# Recognition of a Parvularcula Hpt domain-containing protein by a nanobody

The target, from an Hpt domain-containing protein of Parvularcula: MGQIIDDEQITMLVQGAGVEAVIPILEAYWESNDELTAALEKGISAESPTDIAATAHGLKGSSANLGAMLVADRAKEIELAAKSGDLNMVRELFQKLPKDIAETRTAFDAIIESAAA

The starting nanobody, numbered sequentially along its chain: QVQLVEYGGGSVQAGGYLRLSCVASGSDSILNYMGWYRQAPGKERELVASITRFGRTRYADSVKGRFTISRDNAKNTVYLQMNSLKPEDTAVYYCAAIHIMRDFTLYWGQGTQVTVSS

Predicted structure:
Amino acid sequence: MGQIIDDEQITMLVQGAGVEAVIPILEAYWESNDELTAALEKGISAESPTDIAATAHGLKGSSANLGAMLVADRAKEIELAAKSGDLNMVRELFQKLPKDIAETRTAFDAIIESAAA
Amino acid sequence: QVQLVEYGGGSVQAGGYLRLSCVASGSDSILNYMGWYRQAPGKERELVASITRFGRTRYADSVKGRFTISRDNAKNTVYLQMNSLKPEDTAVYYCAAIHIMRDFTLYWGQGTQVTVSS
């Protein structure tokens, strides 16, 4: 199984702020993830490589900062495909993103449940 | 560098009210998470209330129904309206924030004292 998350950042948040505080912090990440995923879809529908690349860059950065590596890696692939103008590759990669997000959510939930026990 | 400054602390009688504010600077964009924490002498710091960029809130059980968190995204400011104050609400109140595009480290203010006397 590849690395879905790097747990360093989430572990430091739990240690510094407690698990009760990390739940709403993760919620803030998921809100941003939802906003950026919707913006990606809009950029794809508009066939705008510039909008796609900028949005994917944001998703990559915020995901990497949290340690959401599977999502960050996918967003990097989308960013590079958009910069090369390969909209067919962008569409193919974007279709994989919902599964990447679901696996990532499951991995973070498991860490939170373990920290709460 | 995000900097947070708290305002509005002070002393009140039990049953009174206070309104705290926290102004964030050093950020070009809206902070994804802002929250209020408190620490009483000899106790661990605890989350009081939090609010996300899109207005989703959470409260500690001990303050539900008495405290209200809100934010003004244009001013990068978060507020805590504290009603029906009790002596056990006495603590230093800290503002905290996260900017997810910079890092996932909590930025902290210096704290403001709230004292509730019987």

All structures and binding outcomes here are computed predictions, and none has been tested by experiment.

## S to R at position 50 and R to F at position 102

Calculations indicate that these substitutions together strongly disfavor complex formation. In the starting binder, S50 of CDR2 rests against target P24, while R102 of CDR3 only grazes target N65. The mutant cannot be placed reliably on the target. Arginine may be too large for the space beside the proline, but neither substitution is tested alone. The starting design remains the running best.

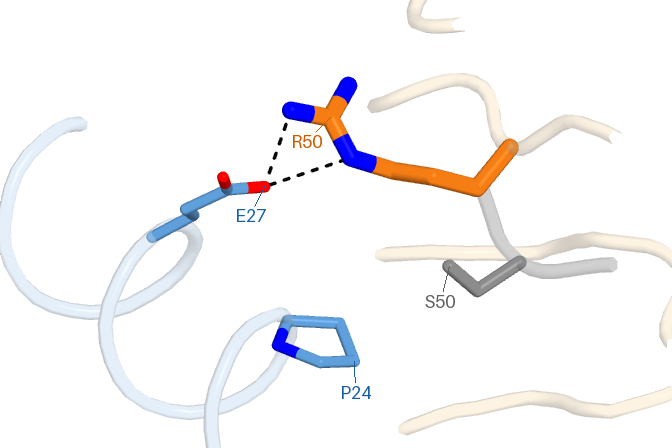
S to R at position 50 with target P24 and E27, showing the old side chain in gray, the new one in orange and target residues in blue. Throughout, dashed lines are the polar contacts of just the one model drawn; only those that persist from model to model count as bonds in the text.

## R to N at position 53

With this substitution in place, predicted binding falls sharply. Binder R53, in CDR2, forms a salt bridge with target E35, whereas the shorter, neutral asparagine merely brushes target E31. Packing also shifts elsewhere, but the lost charge pair is the likeliest cause. Arginine stays.

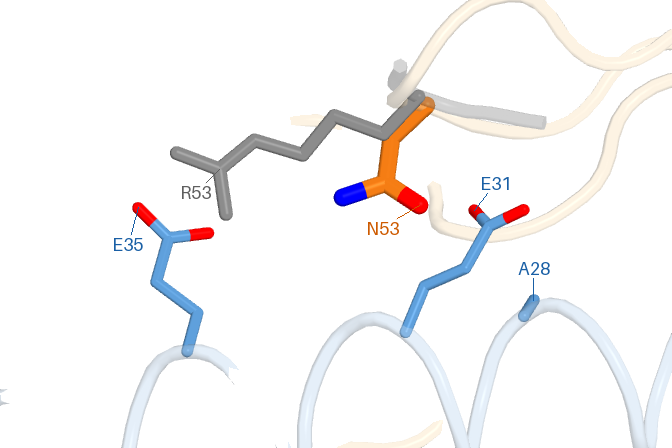
R to N at position 53, with target A28, E31 and E35.

## N to S at position 32 and T to N at position 52

This pair makes modelled binding much weaker. Binder N32, in CDR1, has only marginal contact with target A28 and S32, but binder T52 lies against target A28 and E31 and hydrogen-bonds to the glutamate. The mutant has no dependable bound structure, so suspicion falls on position 52 only because it has more to lose. Neither substitution is kept.

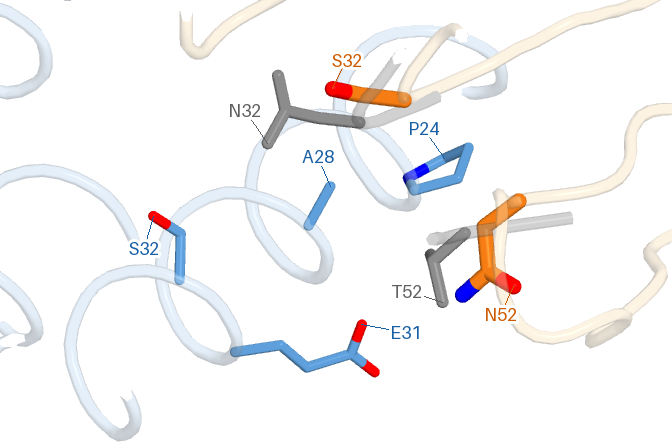
T to N at position 52 and N to S at position 32, with target P24, A28, E31 and S32.

## F to Y at position 104 and L to M at position 106

Complex formation is computed to be far less favorable with these CDR3 substitutions. Binder F104 sits among target I25, Y29, N65 and L66; tyrosine gives up Y29 and reaches target Q9. Binder L106 presses on target I25, which methionine hardly reaches. Looser hydrophobic packing plausibly explains the result, though the share of each substitution is unknown. Both are discarded.

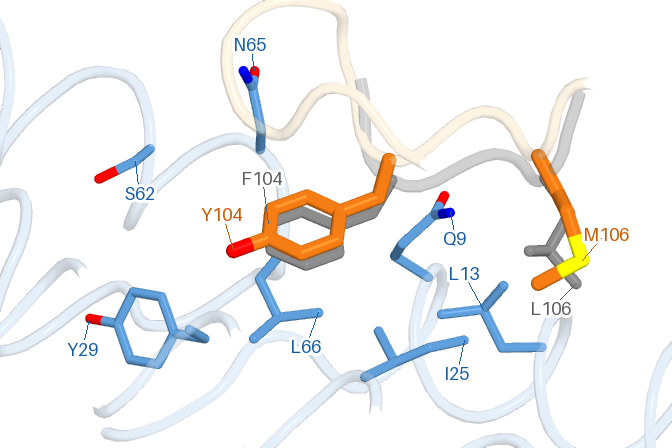
F to Y at position 104 and L to M at position 106, with target Q9, I25, Y29, N65 and L66.

## N to D at position 32

With aspartate here, expected binding drops steeply. Both side chains skim target A28, and the faint contact with target S32 disappears. Farther away, binder L47, M101 and F104 lose target A21, G61 and Y29, respectively, while binder I100 gains Y29. The local contacts do not explain so large an effect, although a new negative charge may be unwelcome near the acidic target helix bearing E27, E31 and E35. Asparagine stays.

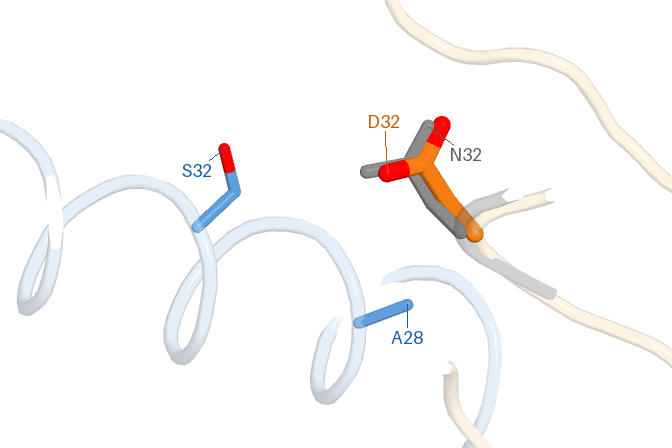
N to D at position 32, with target A28 and S32.

## Y to F at position 33 and S to N at position 50

These substitutions make predicted binding far weaker. Binder Y33 covers target P24 and I25, and binder S50 meets the same proline. The mutant removes a hydroxyl from the ring and enlarges its neighbor, and no trustworthy complex emerges to show which matters. The running best is unchanged.

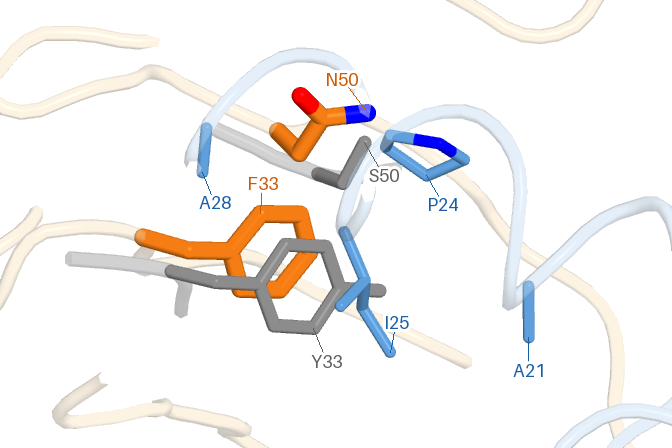
Y to F at position 33 and S to N at position 50, with target A21, P24, I25 and A28.

## T to Y at position 52 and R to L at position 56

The calculations weigh heavily against complex formation for this mutant. In the running best, binder T52 hydrogen-bonds to target E31, and binder R56 lies along target E27 while forming a salt bridge with E31. Leucine cannot pair with a charge, and tyrosine is much bulkier than threonine. Either could disrupt this acidic patch, but the mutant's placement is too uncertain to tell. The pair is dropped.

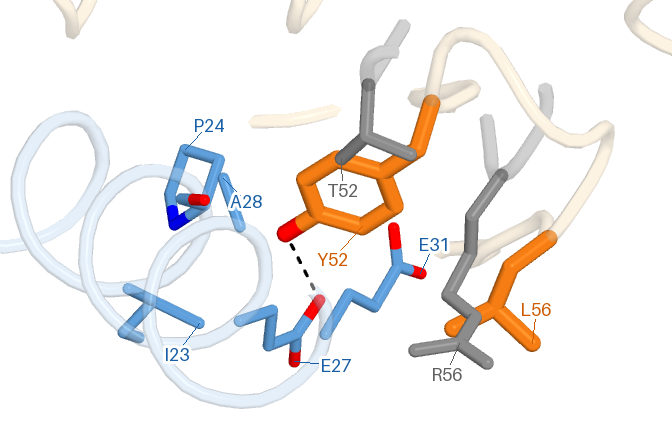
T to Y at position 52 and R to L at position 56, with target I23, P24, E27, A28 and E31.

## M to E at position 101

With glutamate in place, modelled binding falls. Binder M101 lies across target G58, G61 and S62, whose small size leaves the helix surface exposed. Glutamate preserves the hydrogen bond from its backbone to target N65 but loses that packing, and binder L47 leaves target A21. A carboxylate probably costs too much to strip of water against this uncharged patch. The substitution is not kept.

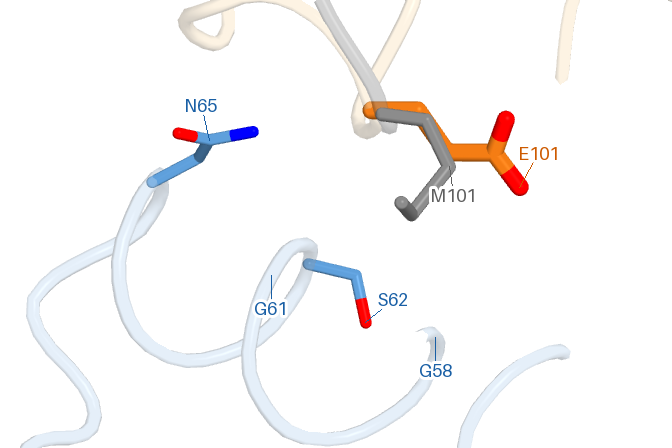
M to E at position 101, with target G58, G61, S62 and N65.

## S to L at position 50 and T to M at position 52

This pair makes computed binding much weaker. Small hydroxyl-bearing binder residues, S50 against target P24 and T52 against target A28 and E31, give way to larger hydrophobic ones. No reliable bound arrangement results. Crowding and loss of the hydrogen bond to E31 are reasonable guesses, and the starting design stands.

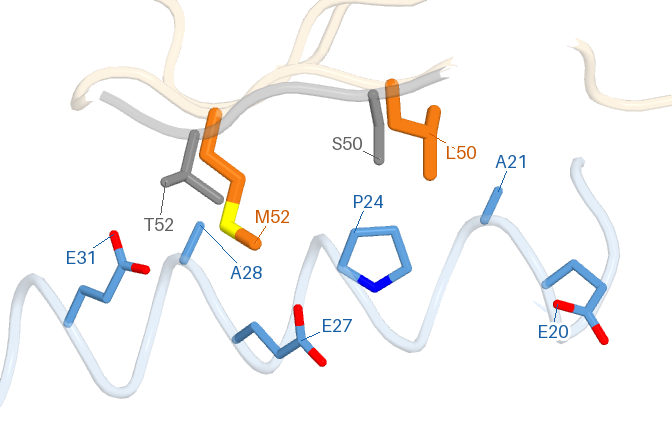
S to L at position 50 and T to M at position 52, with target P24, E27, A28 and E31.

## I to L at position 100

Calculations indicate that leucine here disfavors complex formation. Binder I100 contacts target S62, whereas leucine turns to target Y29, keeping the backbone hydrogen bond to target N65. Binder F104 loses its own contact with Y29, though binder L106 gains target L13. Moving the side-chain branch seems to set neighboring loop residues in competition for the same surface. Isoleucine stays.

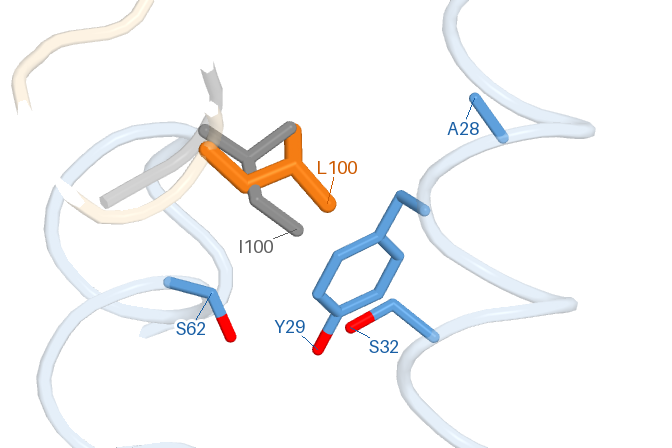
I to L at position 100, with target A28, Y29, S32 and S62.

## D to I at position 103

With isoleucine in place, predicted binding falls a long way. Binder D103 only grazes target N65, and isoleucine finds no lasting partner. Around it, binder M101 loses its backbone hydrogen bond to N65, target Y29 passes from binder F104 to I100, and binder L47 leaves target A21. A bulky, β-branched residue may distort CDR3 here. The mutant is set aside.

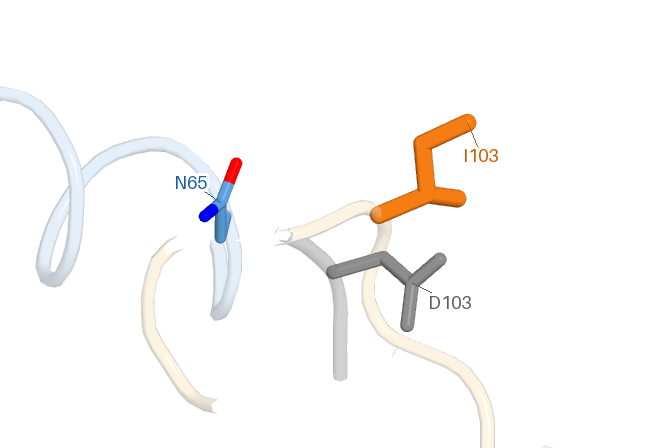
D to I at position 103, with target N65.

## D to S at position 103

Serine at this position makes predicted binding stronger. Like aspartate, it scarcely meets target N65, and the new packing appears elsewhere, between binder R58 and target I23. The local contacts therefore offer little explanation. Removing the charge is evidently not sufficient, since isoleucine does that too; a small, polar, neutral residue may simply suit the loop. This mutant becomes the running best.

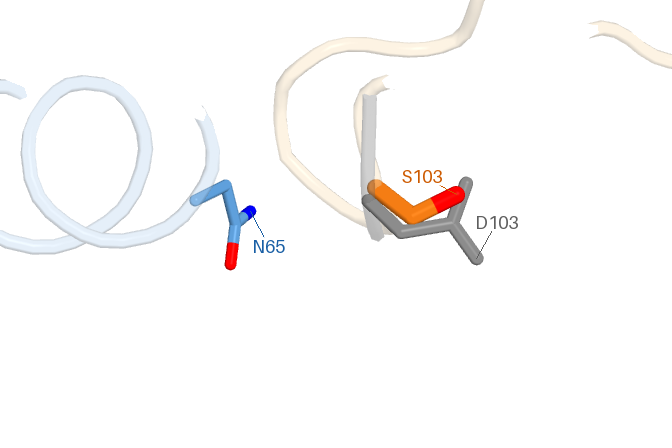
D to S at position 103, with target N65.

## R to A at position 56 and I to L at position 100

On the new running best, these substitutions are calculated to disfavor complex formation strongly. Alanine gives up the salt bridge from binder R56 to target E31 and hardly reaches target E27, where binder R58 also loses packing. Leucine again trades target S62 for Y29, while binder F104 loses Y29 and a backbone hydrogen bond to target Q9. Leucine alone costs less in the starting design, which suggests that R56 contributes. Neither substitution is kept.

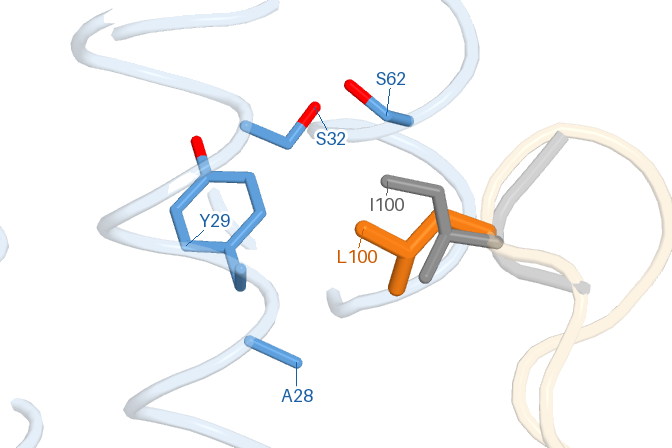
I to L at position 100, with target A28, Y29, S32 and S62.

## S to L at position 50 and F to N at position 54

With both in place, expected binding drops sharply. In the running best, binder S50 meets target P24 and the ring of binder F54 lies over target E31 and E35. This mutant has no credible docked structure, like every other that enlarges position 50. The pattern hints at tight space, but loss of the ring could matter too. Both are rejected.

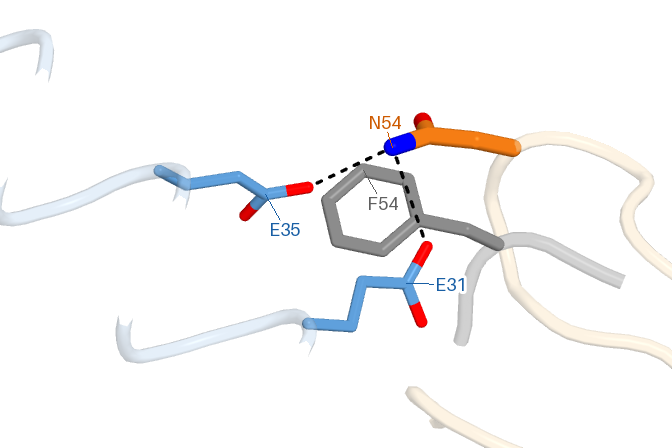
F to N at position 54, with target E31 and E35.

## M to Q at position 101 and L to P at position 106

Together these substitutions make modelled binding stronger. Glutamine gives up methionine's packing against target G61 and S62, but stays on target G58, adds a hydrogen bond to that glycine's backbone and keeps its own backbone bond to target N65. Unlike glutamate, the neutral amide can donate a hydrogen bond, which may suit an exposed main chain.

Proline settles against target L13, whereas binder L106 in the running best only skims target A17 and I25, and its ring may also stiffen the loop. Binder F104 loses its backbone hydrogen bond to target Q9. The gain cannot be assigned to either substitution alone, and both join S103 in the running best.

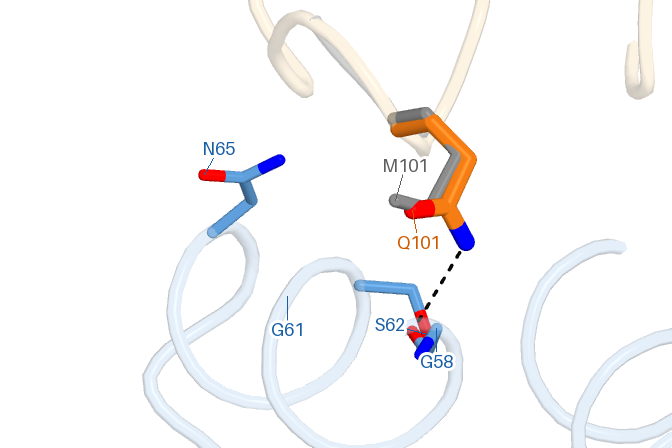
M to Q at position 101, with target G58, G61, S62 and N65.

## I to Q at position 100 and F to Y at position 104

Calculations show less favorable complex formation with this pair. Glutamine retains isoleucine's contacts with target S62 and N65 and adds a hydrogen bond to target S32. Tyrosine touches the same target residues as phenylalanine: Q9, I25, Y29, N65 and L66. The contacts do not account for the decline, though burying extra polar groups may cost more than the new bond returns. Neither is carried forward.

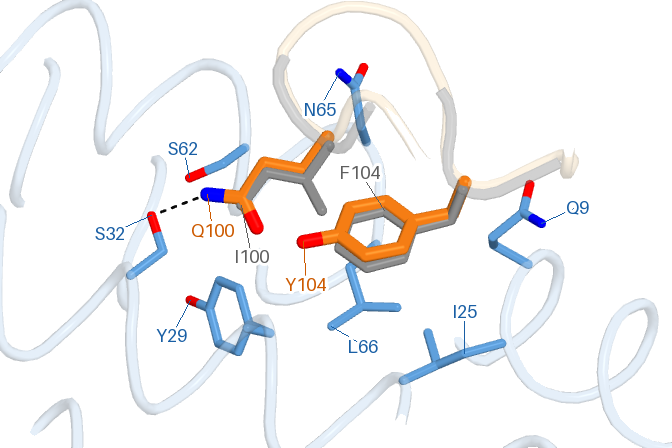
I to Q at position 100 and F to Y at position 104, with target Q9, I25, Y29, S32, S62, N65 and L66.

## I to V at position 98 and P to S at position 106

With these substitutions, computed binding falls steeply. Binder I98 rests on target I25, and valine meets target P24 and A28 as well. Serine leaves proline's partner, target L13, to contact I25 and hydrogen-bond to the backbone of target A21. Meanwhile binder L47, Q101 and F104 lose packing against target A21, G58 and Q9, respectively. The smaller residues may let the nanobody slip into a poorer overall fit, and the running best stands.

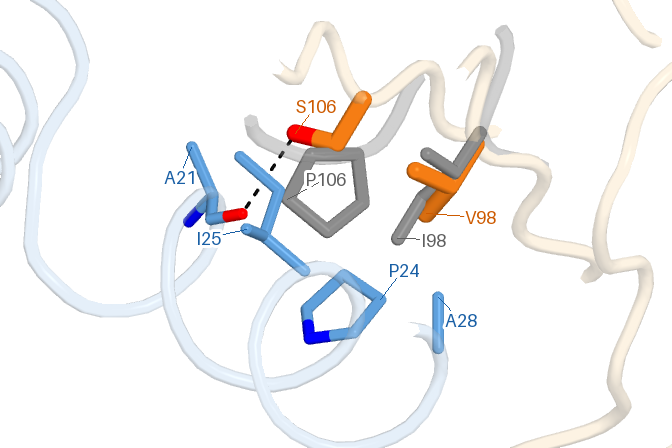
I to V at position 98 and P to S at position 106, with target A21, P24, I25 and A28 and the old binder laid onto the new pose.

## The best design and what the target wants

The best design carries D to S at position 103, M to Q at position 101 and L to P at position 106, and is predicted to bind far better than the starting nanobody.

Its sequence: QVQLVEYGGGSVQAGGYLRLSCVASGSDSILNYMGWYRQAPGKERELVASITRFGRTRYADSVKGRFTISRDNAKNTVYLQMNSLKPEDTAVYYCAAIHIQRSFTPYWGQGTQVTVSS

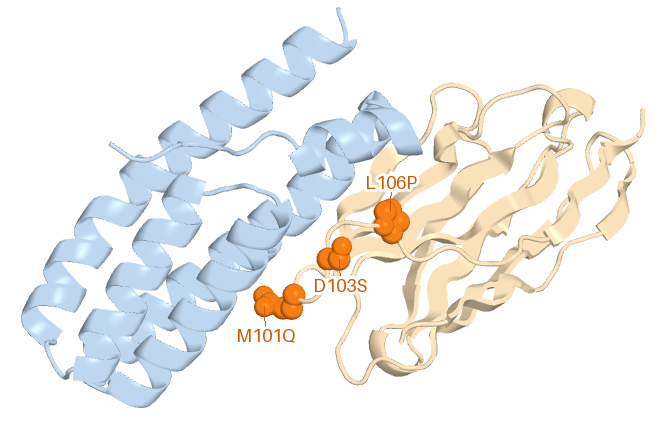
The whole final complex, with the target in pale blue, the binder in pale orange and the side chains that differ from the start as orange spheres.

Against the target's acidic helix, the predictions favor a positively charged CDR2. In the confidently modelled final complex, binder R53 pairs with target E35, binder R56 and R58 pair with target E27, and binder T52 and F54 hold target E31. Only R53 is tested in isolation. Target A21, P24 and I25 are covered by binder Y33, Y37, L47, S50 and I98, a largely hydrophobic surface. Small side chains appear preferable at binder positions 50 and 52, although that evidence comes entirely from paired substitutions.

In CDR3, the predictions favor isoleucine at position 100 against target S62 and phenylalanine at position 104 among target I25, Y29 and L66, with the backbone of binder residues 100 and 101 bonded to target N65. They also favor a small, neutral serine at position 103 and, as a pair, glutamine at position 101 on target G58 and proline at position 106 on target L13.

They argue against acidic residues at binder positions 32 and 101, a bulky hydrophobic residue at position 103, added polarity at positions 100 and 104 together, added bulk at positions 50 and 52, and removal of the arginines that face the target's glutamates.